# Shaping a minibinder against a Geodermatophilaceae phosphodiesterase

The target is a phosphodiesterase from Geodermatophilaceae, possibly just one domain of it. Its site is a largely hydrophobic surface of loops, strands and helices, with arginines along the edge.

Target sequence: MLVDGVLERGTGHAPFGVPWLDEPARDDVVVRISRSAGLPAPLPDVFGLAVRIPDGPVDLLLWATPIGPVVRFVPVPRRDAATAYTSIMGYRSDAGTLRLAALPDDGSARRFTMAAARGQGPWRPFGRLVLGAAREPVDPGVRFDAVGNPPHGLVPDGPLARFRARAYAAARRGRAAS

The starting minibinder, 77 residues long: DELDVLKRLLKTLISIIYASAALHGNKELYDEAKEIYDKYEEKKSKGITISEVIDYLNELGSLLFFYHYNHGYDDYN

Structure prediction before any mutation:
């Protein structure tokens, strides 16, 4: 589902030392809530929360995970979208390797505290995401690219980038064998 | 305990990936997931740590996210 949203950043928190996280900004965004495996309800799936900031562009891809220190790297199947989401993917920055999260406000599926954490450290708020009205289904051609369109000062790092290269090579081998 | 919870989560995740591969006719997803799962089962039979189960969960999750991210599964309707 595509919805409109508002992302506010850079106020009411101690500085991270990363301009994008610390910069005061308010952006109108496009948000997609999706089932990553494409399984129909009511089957469990790993829910995704994708955010496009059109100016940039900047893309965030977050997936349903637990939020605890050890398990925040683990995708978790859920039956509905009312959950916390994390990038799983790390970002290198001047403040070290960070992960991003959308933490639901009081169990909401529409309002999130945006937070960042270093390693197994605490989730520190940097902003707020509020989802607006649902949009009509958009052409499936809309693609979010968190690796190609990262926030300024955050450099994608870790297994997702490495796995993408391996999976592309495997797909090429399959085509060659046919 | 925490290890058993993670093992159960991995069983659920692999089932979701296999169901997705079957539904979408995605043999490559199935084959790659099976390779990871078979290695996990072998390691599990010899004794597996929490950290190792998390690594396998991350591998499976990364595989699922790669196919979602690059193939554009959108089943919201």
């Amino acid at each position: 589902m595509l919805v409109d949203g508002v992302l506010e950043r850079g106020t009411g928190h101690a500085p991270f030392g990363v301009p994008w996280l610390d910069e005061p900004a308010r952006d109108d965004v496009v948000v997609r809530i999706s089932r990553s495996a494409g399984l129909p309800a009511p089957l469990p799936d790993v829910f995704g929360l994708a955010v496009r900031i059109p100016d940039g562009p900047v893309d965030l891809l977050l997936w349903a995970t637990p939020i605890g220190p050890v398990v925040r790297f683990v995708p978790v199947p859920r039956r509905d979208a009312a959950t916390a989401y994390t990038s799983i993917m790390g970002y290198r920055s001047d403040a070290g390797t960070l992960r991003l999260a959308a933490l639901p406000d009081d169990g909401s599926a529409r309002r999130f505290t945006m937070a960042a954490a270093r390693g197994q450290g605490p989730w520190r708020p940097f902003g707020r995401l509020v989802l607006g009205a649902a949009r009509e289904p958009v052409d499936p051609g809309v693609r979010f690219d968190a690796v190609g369109n990262p926030p300024h000062g955050l450099v994608p790092d870790g297994p997702l980038a490495r796995f993408r290269a391996r999976a592309y090579a495997a797909a090429r081998r399959g085509r060659a064998a046919s | 305990d925490e290890l058993d919870v993670l093992k159960r989560l991995l069983k659920t995740l692999i089932s979701i990936i296999y169901a997705s591969a079957a539904l979408h006719g995605n043999k490559e997803l199935y084959d790659e997931a099976k390779e990871i799962y078979d290695k996990y089962e072998e390691k599990k039979s010899k004794g597996i740590t929490i950290s190792e189960v998390i690594d396998y969960l991350n591998e499976l999750g990364s595989l699922l996210f790669f196919y979602h991210y690059n193939h554009g599964y959108d089943d919201y309707n």

Binder helix 1 lies along target L39, V76 and P77. Helix 3 runs from target V74 toward F163 and A167, setting its F65 among target V46, W63 and I88.

Every structure, gain, loss and tie here is computed, not measured. Each design modifies the running best, and its changes carry forward only if it does better.

## 1. D75A

The D75A variant's affinity is estimated to be close to that of the starting design. The loop aspartate only grazes target R35, and alanine brushes M1 and I33 instead. That marginal charge pairing seems dispensable.

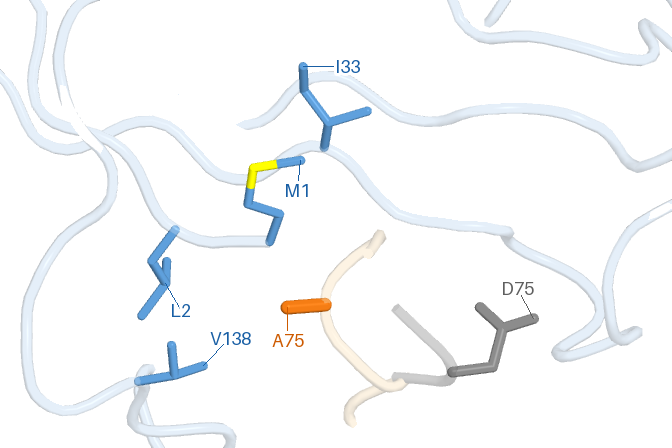
D75A near target M1, L2 and I33, with the old side chain gray, the new one orange and target residues blue. Each close-up shows one of several predicted models, with close polar atoms joined by dashes; the discussion ignores those that don't recur across predictions.

## 2. H24N

For H24N, the prediction is unaltered binding. The helix 1 histidine rests against target G38, whereas the smaller asparagine just reaches A37. The ring's contact with this loop is apparently worth little.

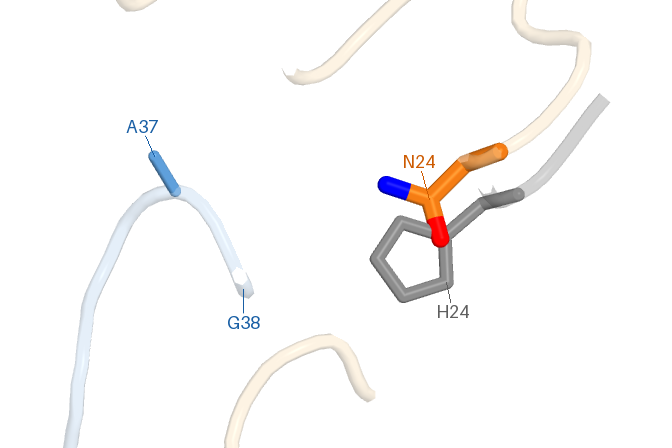
H24N beside target A37 and G38.

## 3. L6I

The bottom line on L6I is that computed binding is unaffected. This helix 1 leucine skims target V71, and isoleucine makes no lasting contact. Binder L64 also leaves target V46, without evident cost.

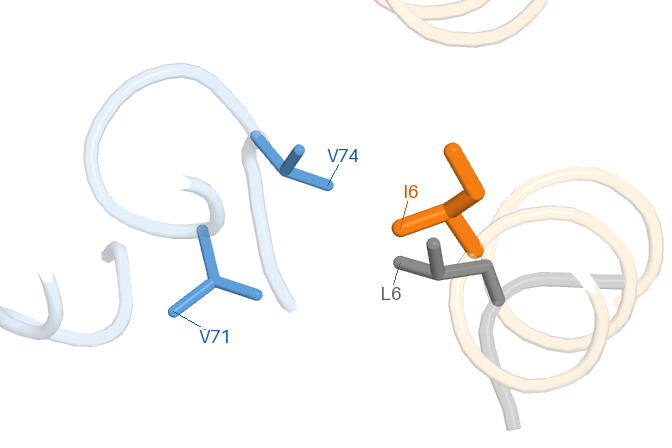
L6I with target V71 and V74.

## 4. G61V and L63W

When you put G61V and L63W into helix 3, predicted affinity holds. Glycine only grazes target P75, while valine meets both P75 and W63. The binder's tryptophan keeps leucine's contact with target F163 and adds A167 and A170.

Other contacts form, including a salt bridge from binder E59 to target R166, but binder T12 loses target P77, and I16 and A19 lose target L39. Gains along helix 3 may be offset by these helix 1 losses.

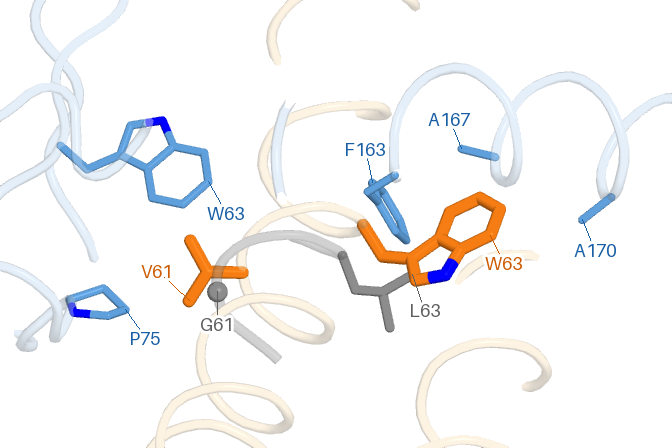
G61V and L63W among target W63, P75, F163, A167 and A170.

## 5. N58Q

With N58Q, the binder's modelled hold tightens. The helix 3 asparagine sits at the limit of contact with target F73, I88 and P159. Glutamine settles against F73 and I88 and hydrogen-bonds to the F73 backbone. Its extra methylene probably supplies the reach the amide needs. N58Q is carried forward.

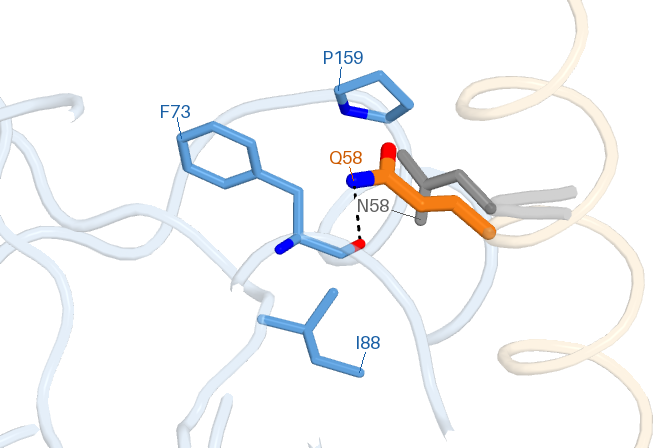
N58Q with target F73, I88 and P159.

## 6. L57N

The L57N variant's affinity is estimated to be far higher than that of the running best. Leucine and asparagine both contact target V74 from helix 3, so the local contact does not explain the gain.

Elsewhere, binder E2 gains target V70 and L6 gains V71 and V74, while binder L9 loses target P77 and Y69 loses W63. The more compact side chain may let the start of helix 1 seat better. L57N is kept.

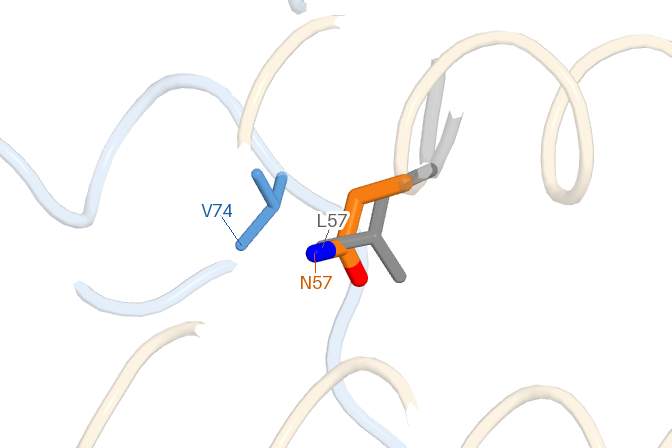
L57N against target V74.

## 7. F66H

F66H leaves predicted binding unaltered. The helix 3 phenylalanine lies on target F163 and A167; histidine keeps A167 and trades F163 for A171. Binder Y69 loses target L61. A smaller, more polar ring seems to serve about equally well here.

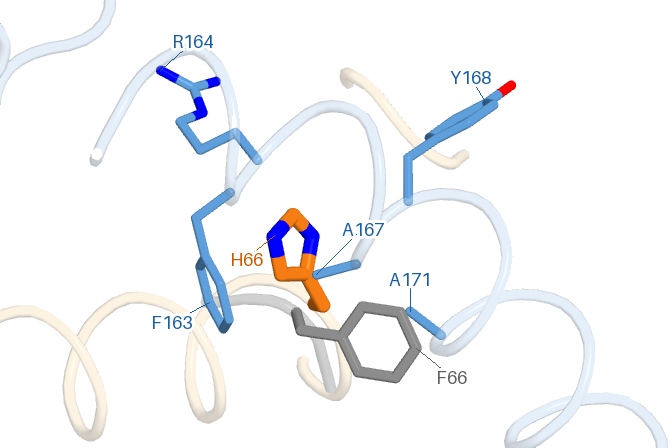
F66H near target F163, A167 and A171.

## 8. A19M

A19M comes out with computed binding unaffected. Alanine in helix 1 already touches target L39, and the longer methionine finds no further partner.

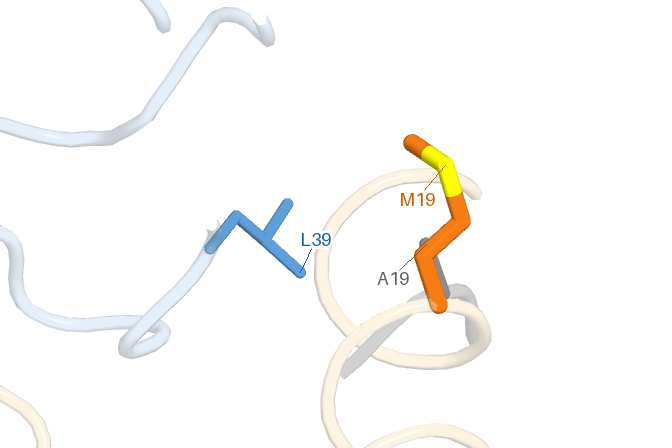
A19M beside target L39.

## 9. N77R

Put N77R at the binder's C terminus and predicted affinity holds. Neither side chain engages the target consistently, so the new charge has no regular partner. Binder Y69 again loses target L61, with no evident penalty.

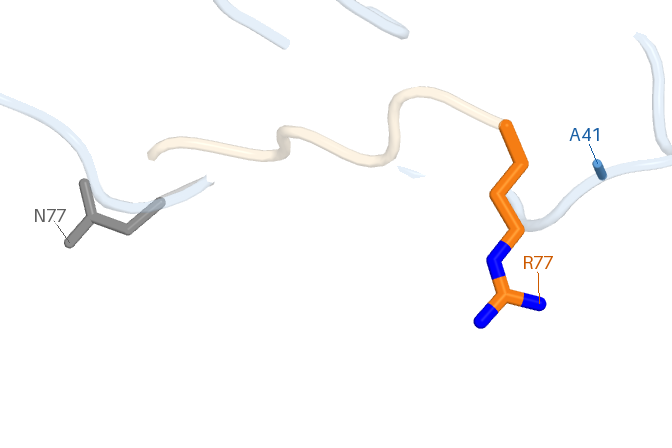
N77R with target A41.

## 10. N57R

With N57R, the modelled hold loosens sharply. Arginine still contacts target V74, as asparagine does, but binder L6 loses target V71, I16 loses P44 and I54 loses V74. A long, charged side chain may disturb the seating of its neighbours. Since asparagine also outperforms leucine, compactness looks more important here than hydrophobicity. N57 stays.

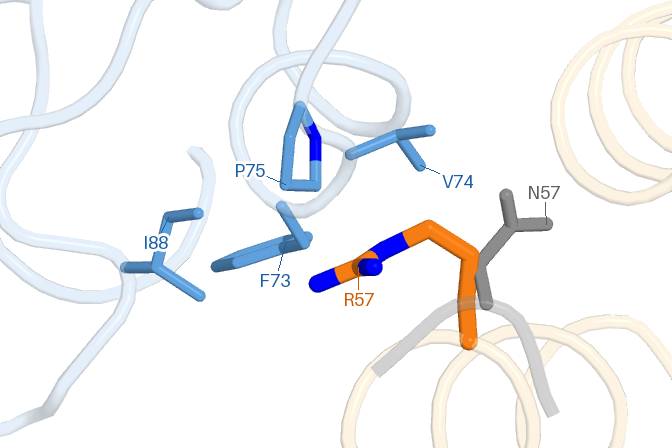
N57R among target F73, V74, P75 and I88.

## 11. V5E

The V5E variant's estimated affinity is close to that of the running best. Both side chains merely brush target V71 from helix 1, so the carboxylate can probably remain in water.

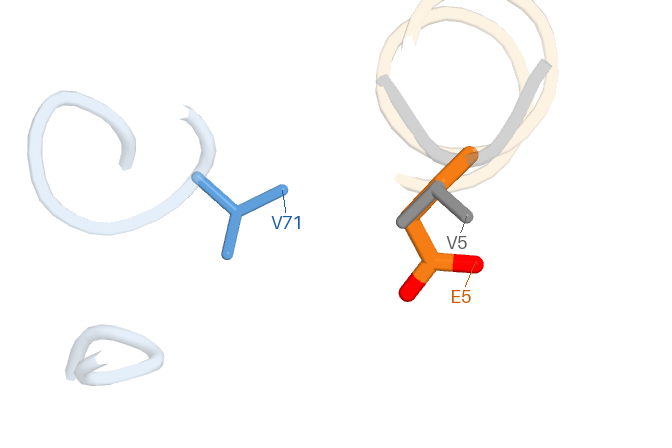
V5E near target V71.

## 12. K39E and S62V

For K39E with S62V, the prediction is improved binding. In helix 2, lysine has no regular partner, while glutamate comes just within reach of target R166. In helix 3, serine contacts target F163, whereas valine meets W63 and L160. Binder H68 gains contact with target S34, while binder L9, Q58 and Y69 lose target V76, I88 and Y168, respectively.

Valine suits its hydrophobic neighbours, and an acid suits the nearby arginine, but their contributions cannot be separated. Both changes are carried forward.

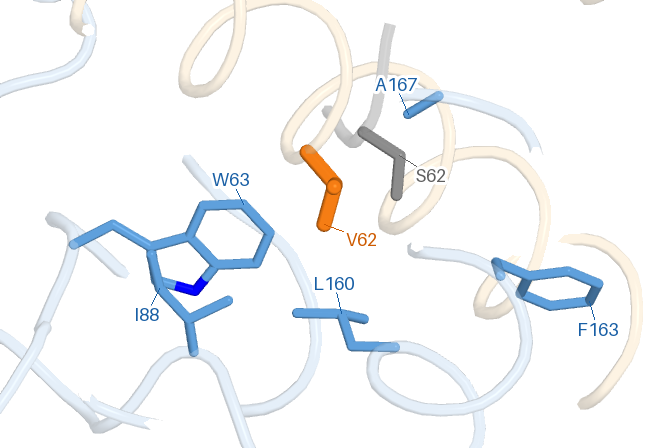
S62V among target W63, I88, L160, F163 and A167.

## 13. V53A

The verdict on V53A is that computed binding is unaffected. Neither residue reaches the target from this helix 3 position. Binder L9 gains target V76, V62 gains R164 and H68 loses S34, with little net effect.

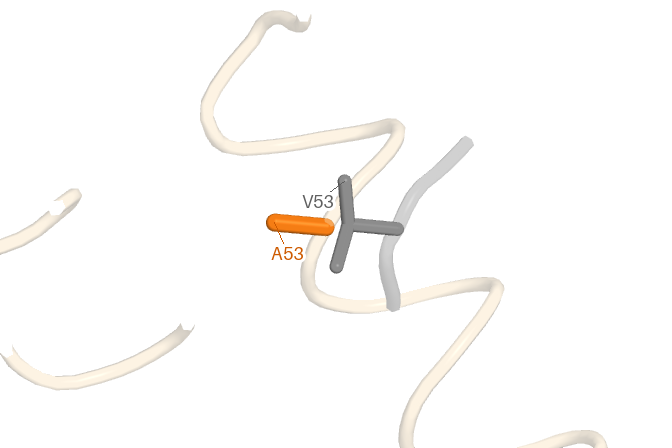
V53A, with no target residue close enough to draw.

## 14. Y69E and N70Q

When Y69E and N70Q enter helix 3, predicted affinity holds. Tyrosine lies against target L61; glutamate instead forms a salt bridge with R32 and a backbone hydrogen bond to R143. At binder position 70, glancing contacts move from target A171 and R175 to R143. The polar interactions may simply compensate for the lost aromatic contact.

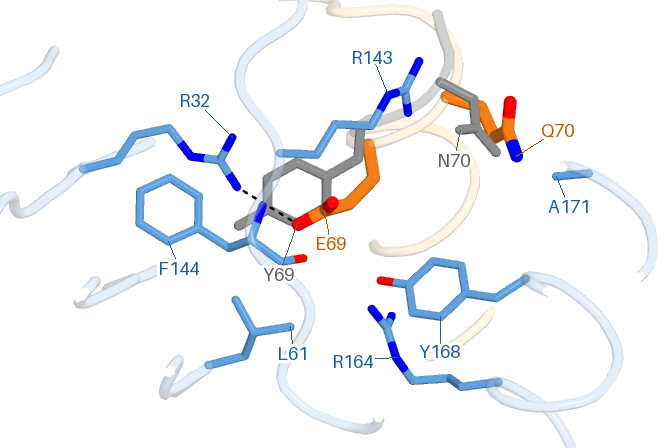
Y69E and N70Q near target R32, L61, R143 and A171.

## 15. G61E

With G61E, the modelled hold loosens. Glycine grazes target W63 and P75; glutamate presses against P75, and the binder shifts. Some contacts form, including a hydrogen bond from binder H68 to the target S36 backbone, but binder V62 loses target W63, F65 loses I88 and H68 loses its side-on contact with S34.

Valine was tolerated here alongside L63W, so the likelier problem is length or charge in a hydrophobic spot. Glycine stays.

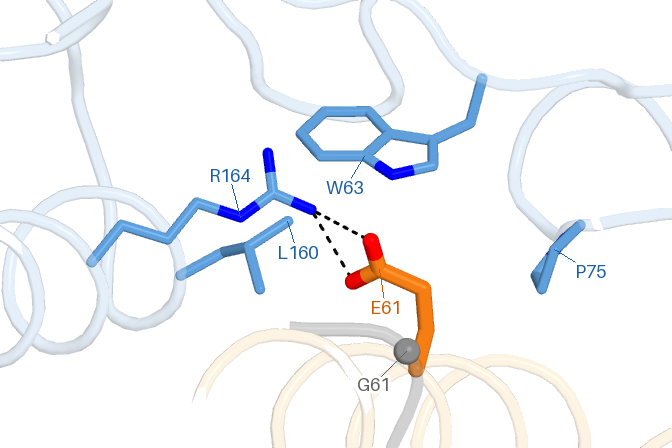
G61E among target W63, P75, L160 and R164.

## 16. V62P

The V62P variant's affinity is estimated to be far lower than that of the running best. Proline keeps valine's contact with target L160 but loses W63. Binder L6 and I54 leave target V74 and A19 leaves L39, although binder L9 and Q58 gain contacts. Proline lacks the amide hydrogen a helix needs, so it probably distorts helix 3. Valine stays.

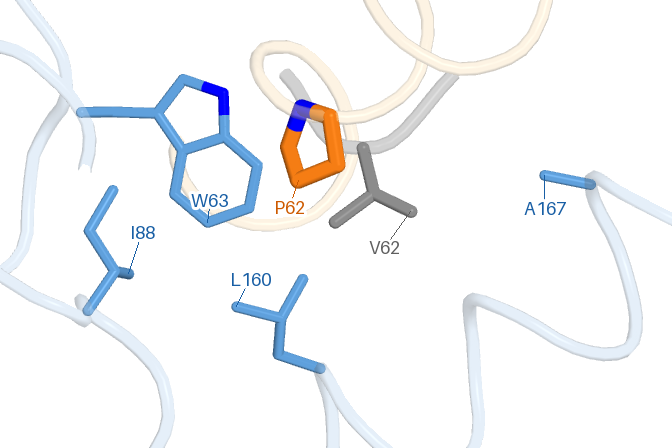
V62P with target W63, I88, L160 and A167.

## 17. H71Y

Predicted binding is unaltered by H71Y. The helix 3 histidine skims target R175, and tyrosine finds no stable partner. Binder Y69 gains target R32 and Y73 gains G38, to no evident benefit.

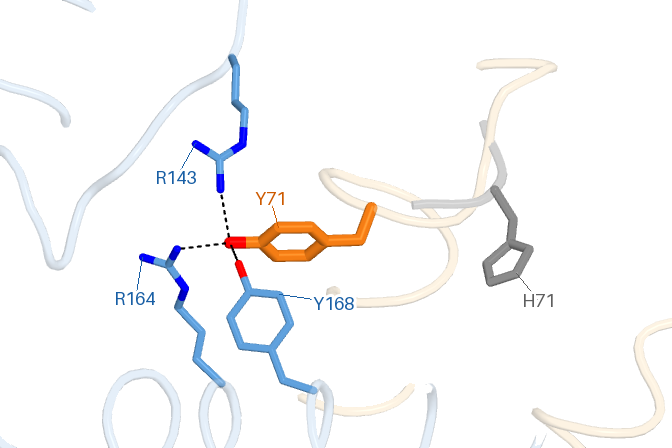
H71Y with target R143, R164 and Y168.

## 18. E2A and E39Q

E2A with E39Q leaves computed binding unaffected. In helix 1, alanine only brushes target V70, where glutamate makes fuller contact. In helix 2, glutamine loses the faint contact with target R166. Binder Y69 gains target R32, while V62 loses L160. Neither acid appears essential, though they are only tested together.

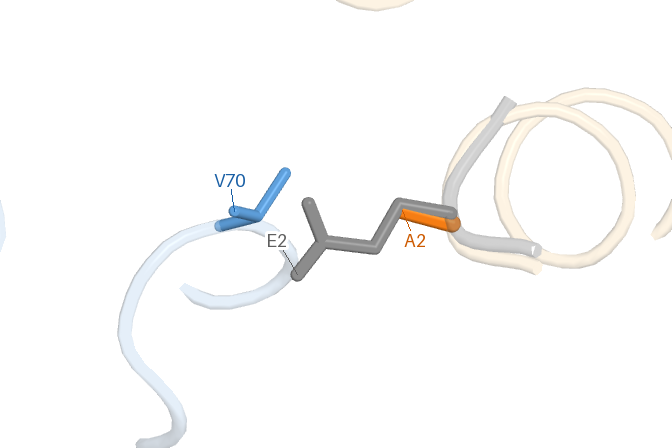
E2A beside target V70.

## What the target wants

The best overall is design 12, carrying K39E, L57N, N58Q and S62V. It is predicted to bind far better than the start, with a confidently modelled interface.

Final sequence: DELDVLKRLLKTLISIIYASAALHGNKELYDEAKEIYDEYEEKKSKGITISEVIDYNQELGVLLFFYHYNHGYDDYN

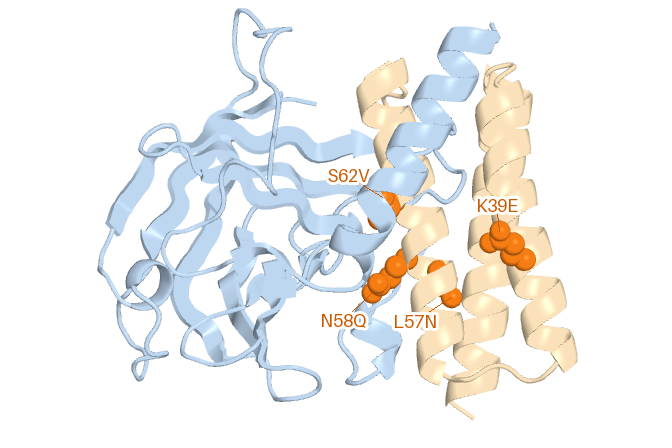
The final complex, with the target pale blue, the binder pale orange and side chains that differ from the start as orange spheres.

The predictions favor an interface centred on binder helix 3: a compact asparagine at 57 beside target V74, a glutamine at 58 long enough to hydrogen-bond to the target F73 backbone, and probably a small hydrophobic residue at 62 against target W63 and L160.

Binder F65 sits among target V46, W63 and I88, and E59 pairs with target R166. In helix 1, I16 covers target L39, P44 and P77, and S20 hydrogen-bonds to the A37 backbone. These are worth preserving on structural grounds, though none is varied here.

The predictions disfavor arginine at binder position 57, glutamate at 61 and proline at 62. Extra bulk at 19 or 71 and changes in the C-terminal tail make little computed difference, so the fit of helix 3 deserves attention first.